Scientist: The target is a PqqD family protein from Tistrella mobilis: MENVGLITFTTEIRRNKDIIQTYVEDNLLLMNIISGKYFEFDCISAEIWEQISNEITVSDLITELTTRYEENASHLQDDVLEFLGFLAENGLIETNTPAGR

The starting binder is a nanobody, numbered sequentially along its chain: QVQLQESGGGLVQTGGSLRLSCKASGRTFSIRLMAWSRQAPGKQREFVASIQNLFSVRYYSGSVKGRFTVSRDNAKETVYLQMNDLKPEDSAVYYCAADTTDGVNGYTLDYDYWGRGTQVTVSS

Here is the predicted structure of the unmutated complex.
């Protein structure tokens, strides 16, 4: 089984270096230069990507997003965790969960 | 159980446009991702585009990038494929598909449910 590691609130996340990006109007277009795969993000998916521009912990990311999207806060945490798993599985981000502390 | 019904196929001239629809019914709450694939005569089925239920991330094959747009209307349980600047090599049976497992790999052809397909024919 291929695992990208369990993503938790203490996990540090950062963009993969092999991703090029550009905006076309309000849509963020991403391409993995190794695979040639193309992704289109908008709204909250694009904002999450922008928040990861610098290395950030999952807990800090969720705090920023819940402040901005307060009407959906009850589901937002689980949705963000699932989305981060999606990004990691597709090679868009790298994750580092502090071990053995 | 999920059922998928495609519509909107037909005959169109090179450079023209078509909009395909795929209506989902049944246990639609279980759908994580919906996708379009296509198969031309004598060719393998290939991925075209998909849209993830979570945050509506969209995926496109390189062959359709910039020409096709996938979108979703949650109220109607319907996914669309807007096809612009059509070329003869786009002629194929287009299939709608759905993943109810995890929605992680939007570029796969390994989906849980498939529609019957709709024919798109692009004439020169």
């Amino acid at each position: 089984m291929e695992n990208v590691g369990l993503i938790t609130f203490t996990t540090e996340i950062r963009r993969n270096k092999d991703i090029i990006q550009t905006y076309v109007e309000d849509n963020l277009l991403l391409m993995n230069i190794i695979s040639g795969k193309y992704f289109e993000f908008d709204c909250i998916s694009a904002e999450i990507w922008e928040q990861i521009s610098n290395e950030i912990t999952v807990s800090d990311l969720i705090t920023e997003l819940t402040t901005r999207y307060e009407e959906n806060a009850s589901h937002l945490q689980d949705d963000v965790l699932e989305f981060l798993g999606f990004l990691a599985e597709n090679g868009l981000i790298e994750t580092n969960t502090p071990a053995g502390r | 159980q999920v059922q998928l019904q495609e519509s909107g196929g037909g005959l169109v001239q090179t450079g023209g446009s078509l909009r395909l629809s795929c209506k989902a019914s049944g246990r639609t709450f279980s759908i994580r991702l919906m996708a379009w694939s296509r198969q031309a005569p004598g060719k393998q089925r290939e991925f075209v585009a998909s849209i993830q239920n979570l945050f509506s991330v969209r995926y496109y094959s390189g062959s359709v990038k910039g020409r096709f747009t996938v979108s979703r209307d949650n109220a109607k349980e319907t996914v669309y494929l807007q096809m612009n600047d059509l070329k003869p090599e786009d002629s194929a049976v287009y299939y709608c598909a759905a993943d109810t497992t995890d929605g992680v790999n939007g570029y796969t052809l390994d989906y849980d449910y498939w529609g019957r397909g709709t024919q798109v024919t692009v004439s020169s």

Where do they meet?

Colleague: The site spans a target strand, Lys37 to Phe41, and helices carrying Ile44, Ile48, Phe83 and Phe86, edged by Asp79, Glu82, Glu89 and Asn90. The binder approaches mainly through CDR2 and CDR3. All structures and outcomes here come from comparing computed models, not from measurements.

Scientist: The first mutant has Y59R, V104I and Y107T. In CDR2, Tyr59 rests on target Phe39 and Phe86. In CDR3, Val104 contacts target Glu89 and Asn90, and Tyr107 contacts Lys37, Tyr38 and Phe39. Is it worse than the incumbent, our best design so far?

Colleague: Yes, it is predicted to bind worse, with no reliable pose. Removing both rings from target Phe39 may be responsible.

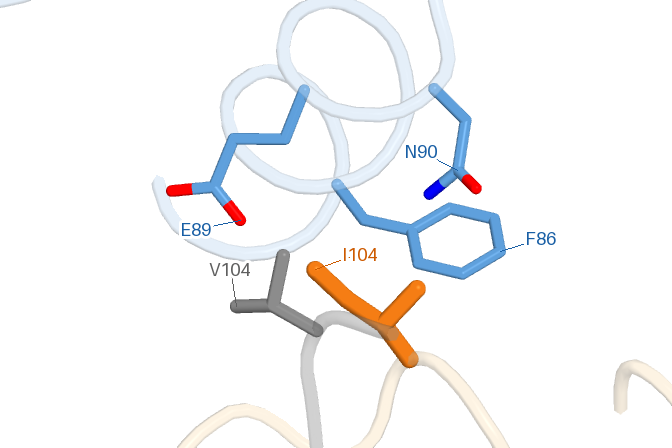
V104I beside target Phe86, Glu89 and Asn90, with the old side chain gray, the new one orange and target residues blue. These views use one predicted model apiece and draw its polar contacts as dashes; the text follows the consensus of the predictions, so the two can differ.

Scientist: Next come R32S, F55Y and R58N. Arg32 in CDR1 grazes target Glu82. In CDR2, Phe55 nestles against target Ile44, Ile48, Asp79 and Phe83, while Arg58 salt-bridges Glu40 and Asp42. What is the consequence for binding?

Colleague: Reduced predicted binding, and an uncertain placement. Plausibly the salt bridges are missed, or tyrosine's hydroxyl suits the greasy pocket poorly.

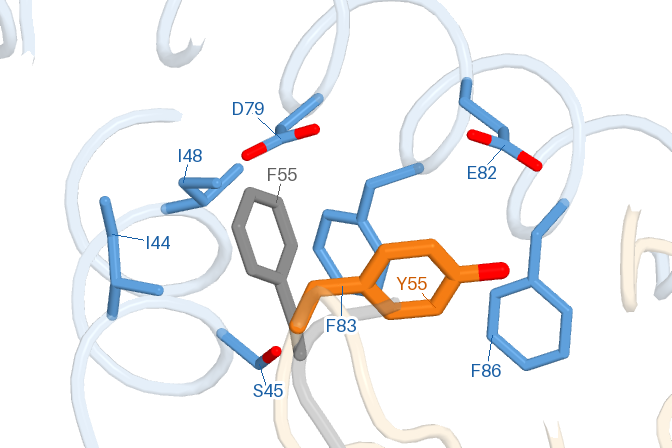
F55Y with target Ile44, Ile48, Asp79 and Phe83.

Scientist: Take F55V, S56N and Y107F. Phe55 occupies that pocket, Ser56 brushes target Glu40, and Tyr107 hydrogen-bonds to target Tyr38's backbone. Is affinity gained or lost?

Colleague: It loses predicted affinity, without settling into a clear pose. Valine may underfill the pocket, and phenylalanine lacks tyrosine's hydrogen-bonding hydroxyl.

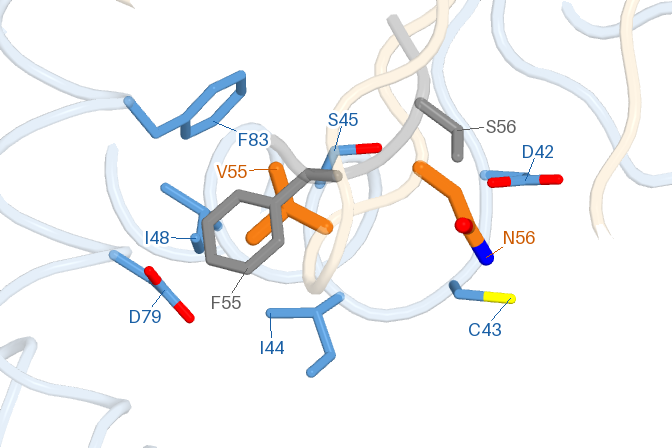
F55V and S56N near target Asp42, Ile44, Ile48 and Phe83.

Scientist: Consider L54H, V57D and Y107D. In CDR2, Leu54 lies against target Asp79, Glu82 and Phe83, and Val57 against Phe39, Phe41, Phe83 and Phe86. Tyr107 still meets the target strand. Stronger or weaker?

Colleague: Weaker, as modelled, with no trustworthy pose. I suspect Asp57, since burying a charge among aromatic rings is costly, but it is not tested alone.

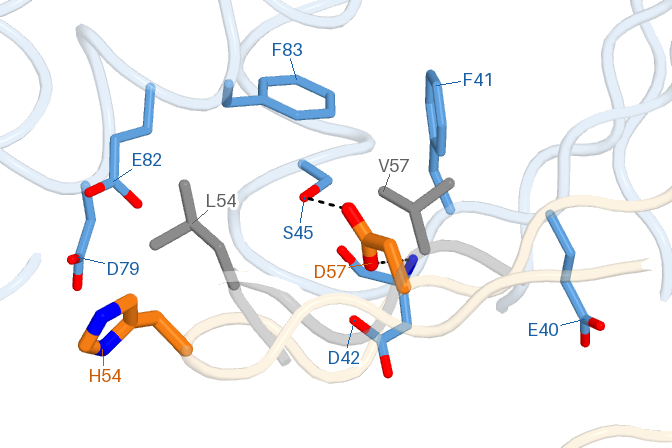
V57D and L54H near target Phe41, Asp79, Glu82 and Phe83.

Scientist: Now Q52T in CDR2, with T101R, D102A and N105D in CDR3. Gln52 contacts target Phe86, Thr101 has no steady partner, and Asp102 and Asn105 skim target Glu82 and Lys37 respectively. Does this bind worse?

Colleague: No, it is predicted to bind better and becomes the incumbent. Thr52 stays on target Phe86, and Asp105 forms a salt bridge with Lys37. The backbone hydrogen bond to target Asn90 passes from binder Val104 to Gly106. Arg101 and Ala102 make no steady contact. The new charge pair probably helps, as may removing an acid near target Glu82.

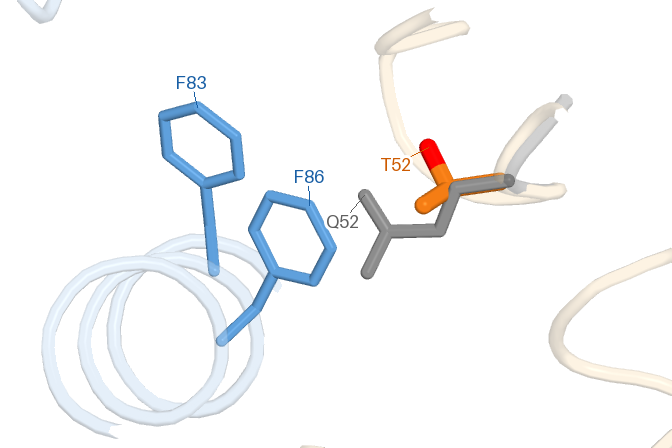
Q52T beside target Phe83 and Phe86.

Scientist: Building on that, L33Y, V104R and G106A. Leu33 in CDR1 has no lasting contact, Val104 now just skirts target Phe86, Glu89 and Asn90, and Gly106 bonds to Asn90. How would you summarise the effect?

Colleague: Enhanced predicted binding, so these carry forward. Tyr33 reaches target Phe86, Ala106 presses on Phe39 and Phe86, and the backbones of Arg104 and Ala106 both bond to Asn90. Binder Arg58 gains a hydrogen bond to target Asn27, while Tyr107 leaves Phe39. Better coverage of the target's rings is a likely reason.

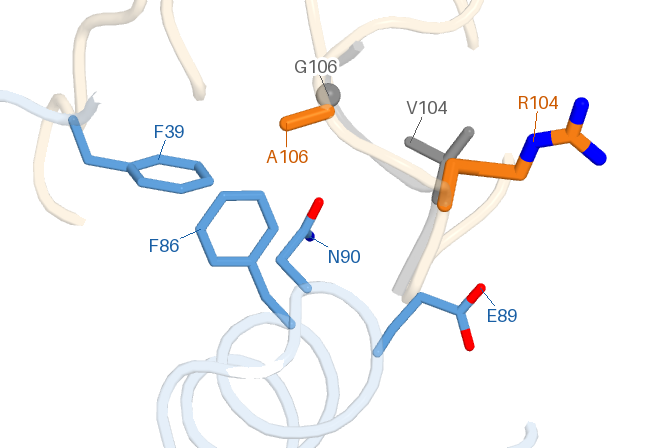
G106A and V104R with target Phe39, Phe86, Glu89 and Asn90.

Scientist: What about L54M, D105S and Y107M? Leu54 rests on target Asp79, Glu82 and Phe83, Asp105 pairs with Lys37, and Tyr107 contacts Lys37 and Tyr38. Does affinity rise or fall?

Colleague: Predicted affinity falls sharply, and the pose is unresolved. Serine cannot make the salt bridge, and flexible methionines may fit less firmly.

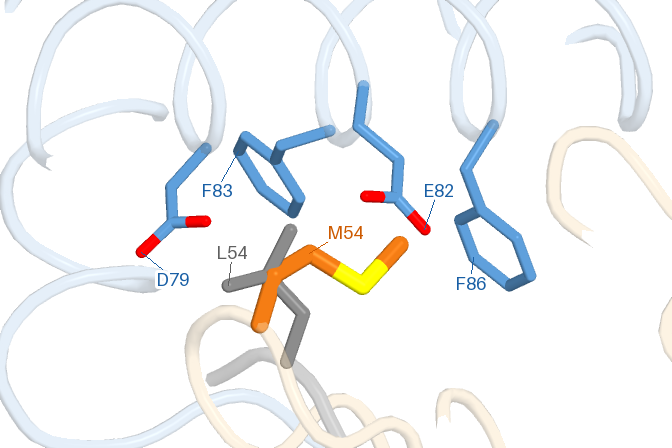
L54M near target Asp79, Glu82 and Phe83.

Scientist: Suppose T52I, S56K and A106N. Thr52 touches target Phe86, Ser56 grazes Glu40 and Asp42, and Ala106 sits on Phe39 and Phe86. Would you call it stronger or weaker?

Colleague: Much weaker by prediction, with no dependable pose. Larger side chains at binder positions 52 and 106 may crowd target Phe86.

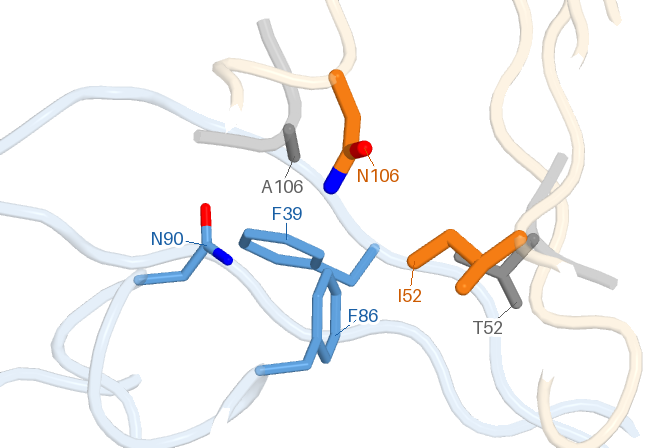
A106N and T52I with target Phe39, Phe86 and Asn90.

Scientist: Then L54I, G103D and Y107D. Leu54 meets target Asp79, Glu82 and Phe83, Gly103 in CDR3 brushes Glu89, and Tyr107 holds Lys37 and Tyr38. Is this a worse binder?

Colleague: No, the prediction is better binding, making it the incumbent. Ile54 keeps target Asp79 and Glu82, Asp103 skims Gly85, Phe86 and Glu89, and Asp107 only grazes Lys37. Binder Tyr59 trades target Phe86 for Lys37 and Tyr38, and Asp105 comes close to the like-charged Glu89. These contacts do not readily explain the gain. Y107D also appeared in a losing mutant, so context matters.

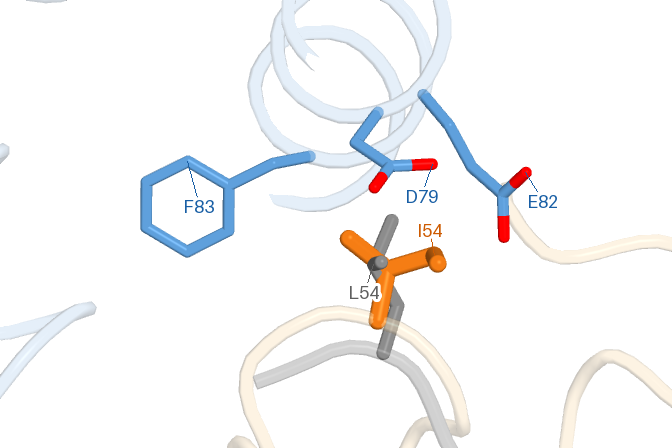
L54I beside target Asp79, Glu82 and Phe83.

Scientist: Next, Y33F, I54R, R58K and A106V. Tyr33 touches target Phe86, Ile54 touches Asp79 and Glu82, Arg58 bonds to Asn27 and Glu40, and Ala106 contacts Phe39 and Asn90. What happens to binding?

Colleague: It is reduced in the model. Arg54 salt-bridges target Glu71 and Asp79, and Val106 contacts both Phe39 and Phe86. But Phe33 hardly reaches Phe86, and Lys58 loses the Asn27 bond and Glu40 salt bridge, keeping its backbone pairing. Those losses may outweigh the additions.

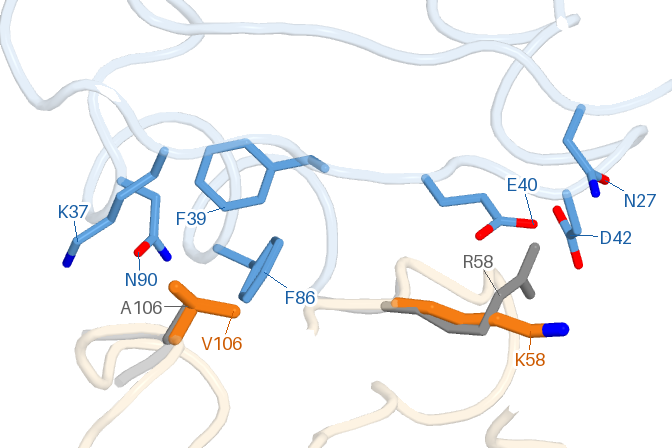
R58K and A106V with target Asn27, Phe39, Glu40 and Phe86.

Scientist: Try Y33R, I54V and F55H. Tyr33 leans on target Phe86 and Ile54 on Asp79 and Glu82. Phe55's pocket now includes target Ser45 and Val80. A gain or loss of affinity?

Colleague: A large predicted loss. Val54 keeps its partners, but Arg33 scarcely meets target Phe86, and His55 loses Asp79 and Val80. A smaller, more polar ring probably fills the pocket poorly.

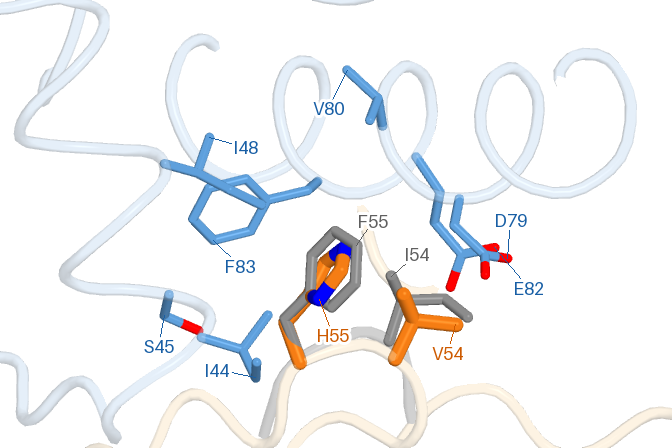
F55H and I54V with target Ile44, Ile48, Val80 and Glu82.

Scientist: And T52I, F55M and S56L? Thr52 sits on target Phe86, Phe55 fills the pocket, and Ser56 lies loosely by Glu40 and Asp42. Stronger or weaker?

Colleague: Far weaker, as computed, and without a convincing pose. Methionine may not substitute for a flat ring, though T52I has now featured in two large losses.

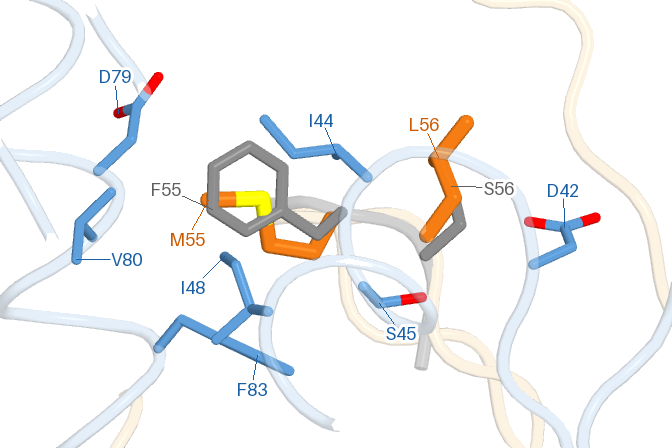
F55M and S56L near target Asp42, Ile44, Ile48 and Phe83.

Scientist: Here are N53V, D103N and T108N. Asn53 in CDR2 and Thr108 in CDR3 have no steady contacts, while Asp103 skims target Gly85, Phe86 and Glu89. Does it bind worse than the incumbent?

Colleague: No, it is expected to bind better and takes over. Asn103 settles against target Gly85, and binder Asp105 no longer sits close to Glu89, although Val57 loses Phe39. Less repulsion at this acidic edge is a plausible cause. Val53 and Asn108 make no steady contact but could shape the loops.

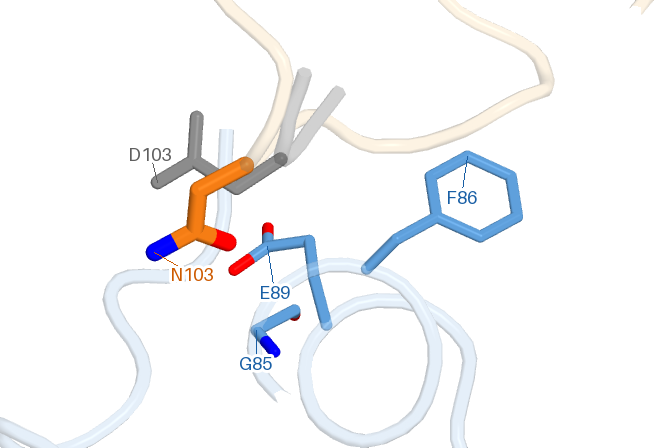
D103N beside target Gly85, Phe86 and Glu89.

Scientist: Now I54T, F55W, S56K and R104F. Ile54 contacts target Asp79 and Glu82, Phe55 occupies the pocket, Ser56 brushes Glu40 and Asp42, and Arg104's backbone bonds to Asn90. Your summary?

Colleague: Greatly reduced predicted binding. Trp55 stays in the pocket and adds a hydrogen bond to target Asp79's backbone, Lys56 remains peripheral, and Phe104 keeps Asn90. However, Thr54 loses target Glu82, and binder Arg58 and Tyr60 lose hydrogen bonds to Asn27 and Glu40 respectively. The bulkier ring may shift the binder.

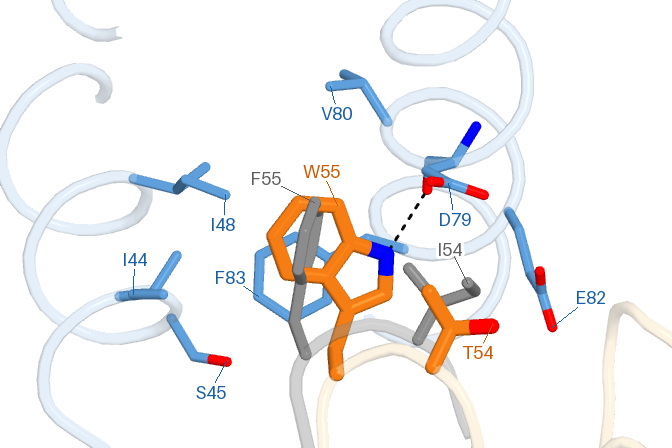
F55W and I54T with target Ile44, Asp79, Glu82 and Phe83.

Scientist: Consider I54V, F55G and R104T, replacing residues that contact target Asp79 and Glu82, the pocket, and Asn90 respectively. Does it gain affinity or lose it?

Colleague: It loses much of its predicted affinity. Val54 holds its contacts, but Gly55 keeps only a backbone bond to target Ser45, and Thr104 loses the Asn90 bond. The emptied pocket is the likeliest cause.

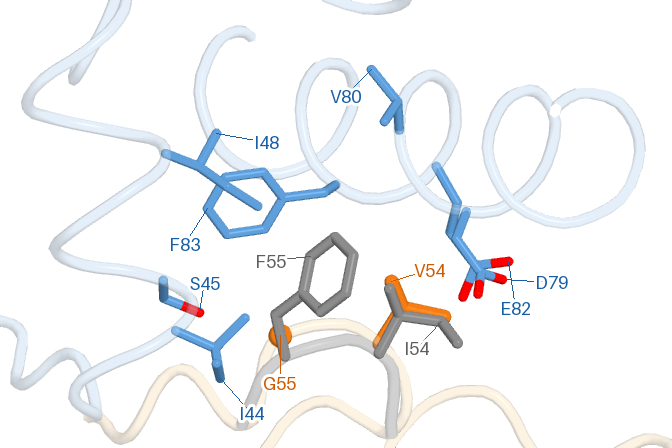
F55G and I54V with target Ile44, Ser45, Ile48 and Asp79.

Scientist: Take Y33F, T52E and I54F. Tyr33 and Thr52 both rest on target Phe86, and Ile54 on Asp79 and Glu82. Is the result stronger or weaker?

Colleague: Much weaker in the prediction. Phe33 keeps target Phe86, Glu52 lies against Phe83 and Phe86, and Phe54 loses Glu82. Binder Asp105 loses its bridge to target Lys37 and nears Glu89. Placing a charge against aromatic rings may be part of the cost.

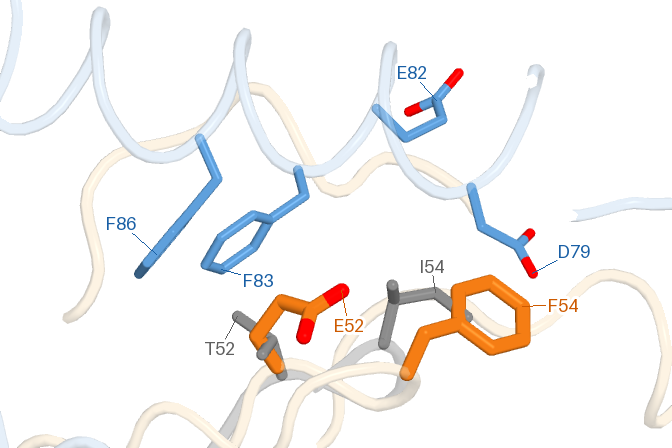
I54F and T52E with target Asp79, Glu82, Phe83 and Phe86.

Scientist: Which design comes out best overall?

Colleague: The incumbent that gained N53V, D103N and T108N, which has a confident modelled interface and is predicted to bind far better than the start: QVQLQESGGGLVQTGGSLRLSCKASGRTFSIRYMAWSRQAPGKQREFVASITVIFSVRYYSGSVKGRFTVSRDNAKETVYLQMNDLKPEDSAVYYCAADTRANRDADNLDYDYWGRGTQVTVSS

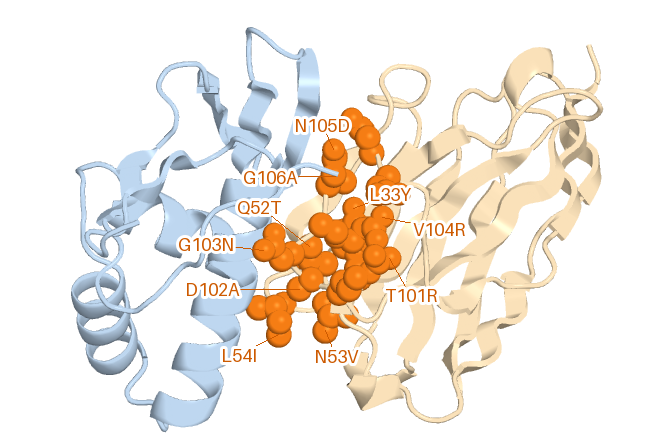
The final complex, with the target pale blue, the binder pale orange and side chains that differ from the start as orange spheres.

Scientist: So what does this target want?

Colleague: The predictions favor a hydrophobic centre with matched charges around it, though substitutions always came in groups, so individual credit is inferred. Keep binder Phe55 in the pocket of target Ile44, Ile48, Val80 and Phe83, since every mutant replacing it fared worse. Cover target Phe86 with Tyr33 and compact, uncharged Thr52, Val57 and Ala106, and lay Ile54 against target Asp79 and Glu82.

Along the target strand, the models favor binder Arg58 and framework Tyr60 bonding to Glu40, with Tyr59 over Lys37 to Phe39. In the best design, binder Asp105 and Asp107 both salt-bridge target Lys37, Arg32 pairs with Glu82, and the CDR3 backbone bonds to Asn90. Avoid charges against the aromatic centre, extra bulk at binder position 52, and shrinking or enlarging residue 55. Near target Glu89, a neutral residue such as Asn103 looks preferable to an acid.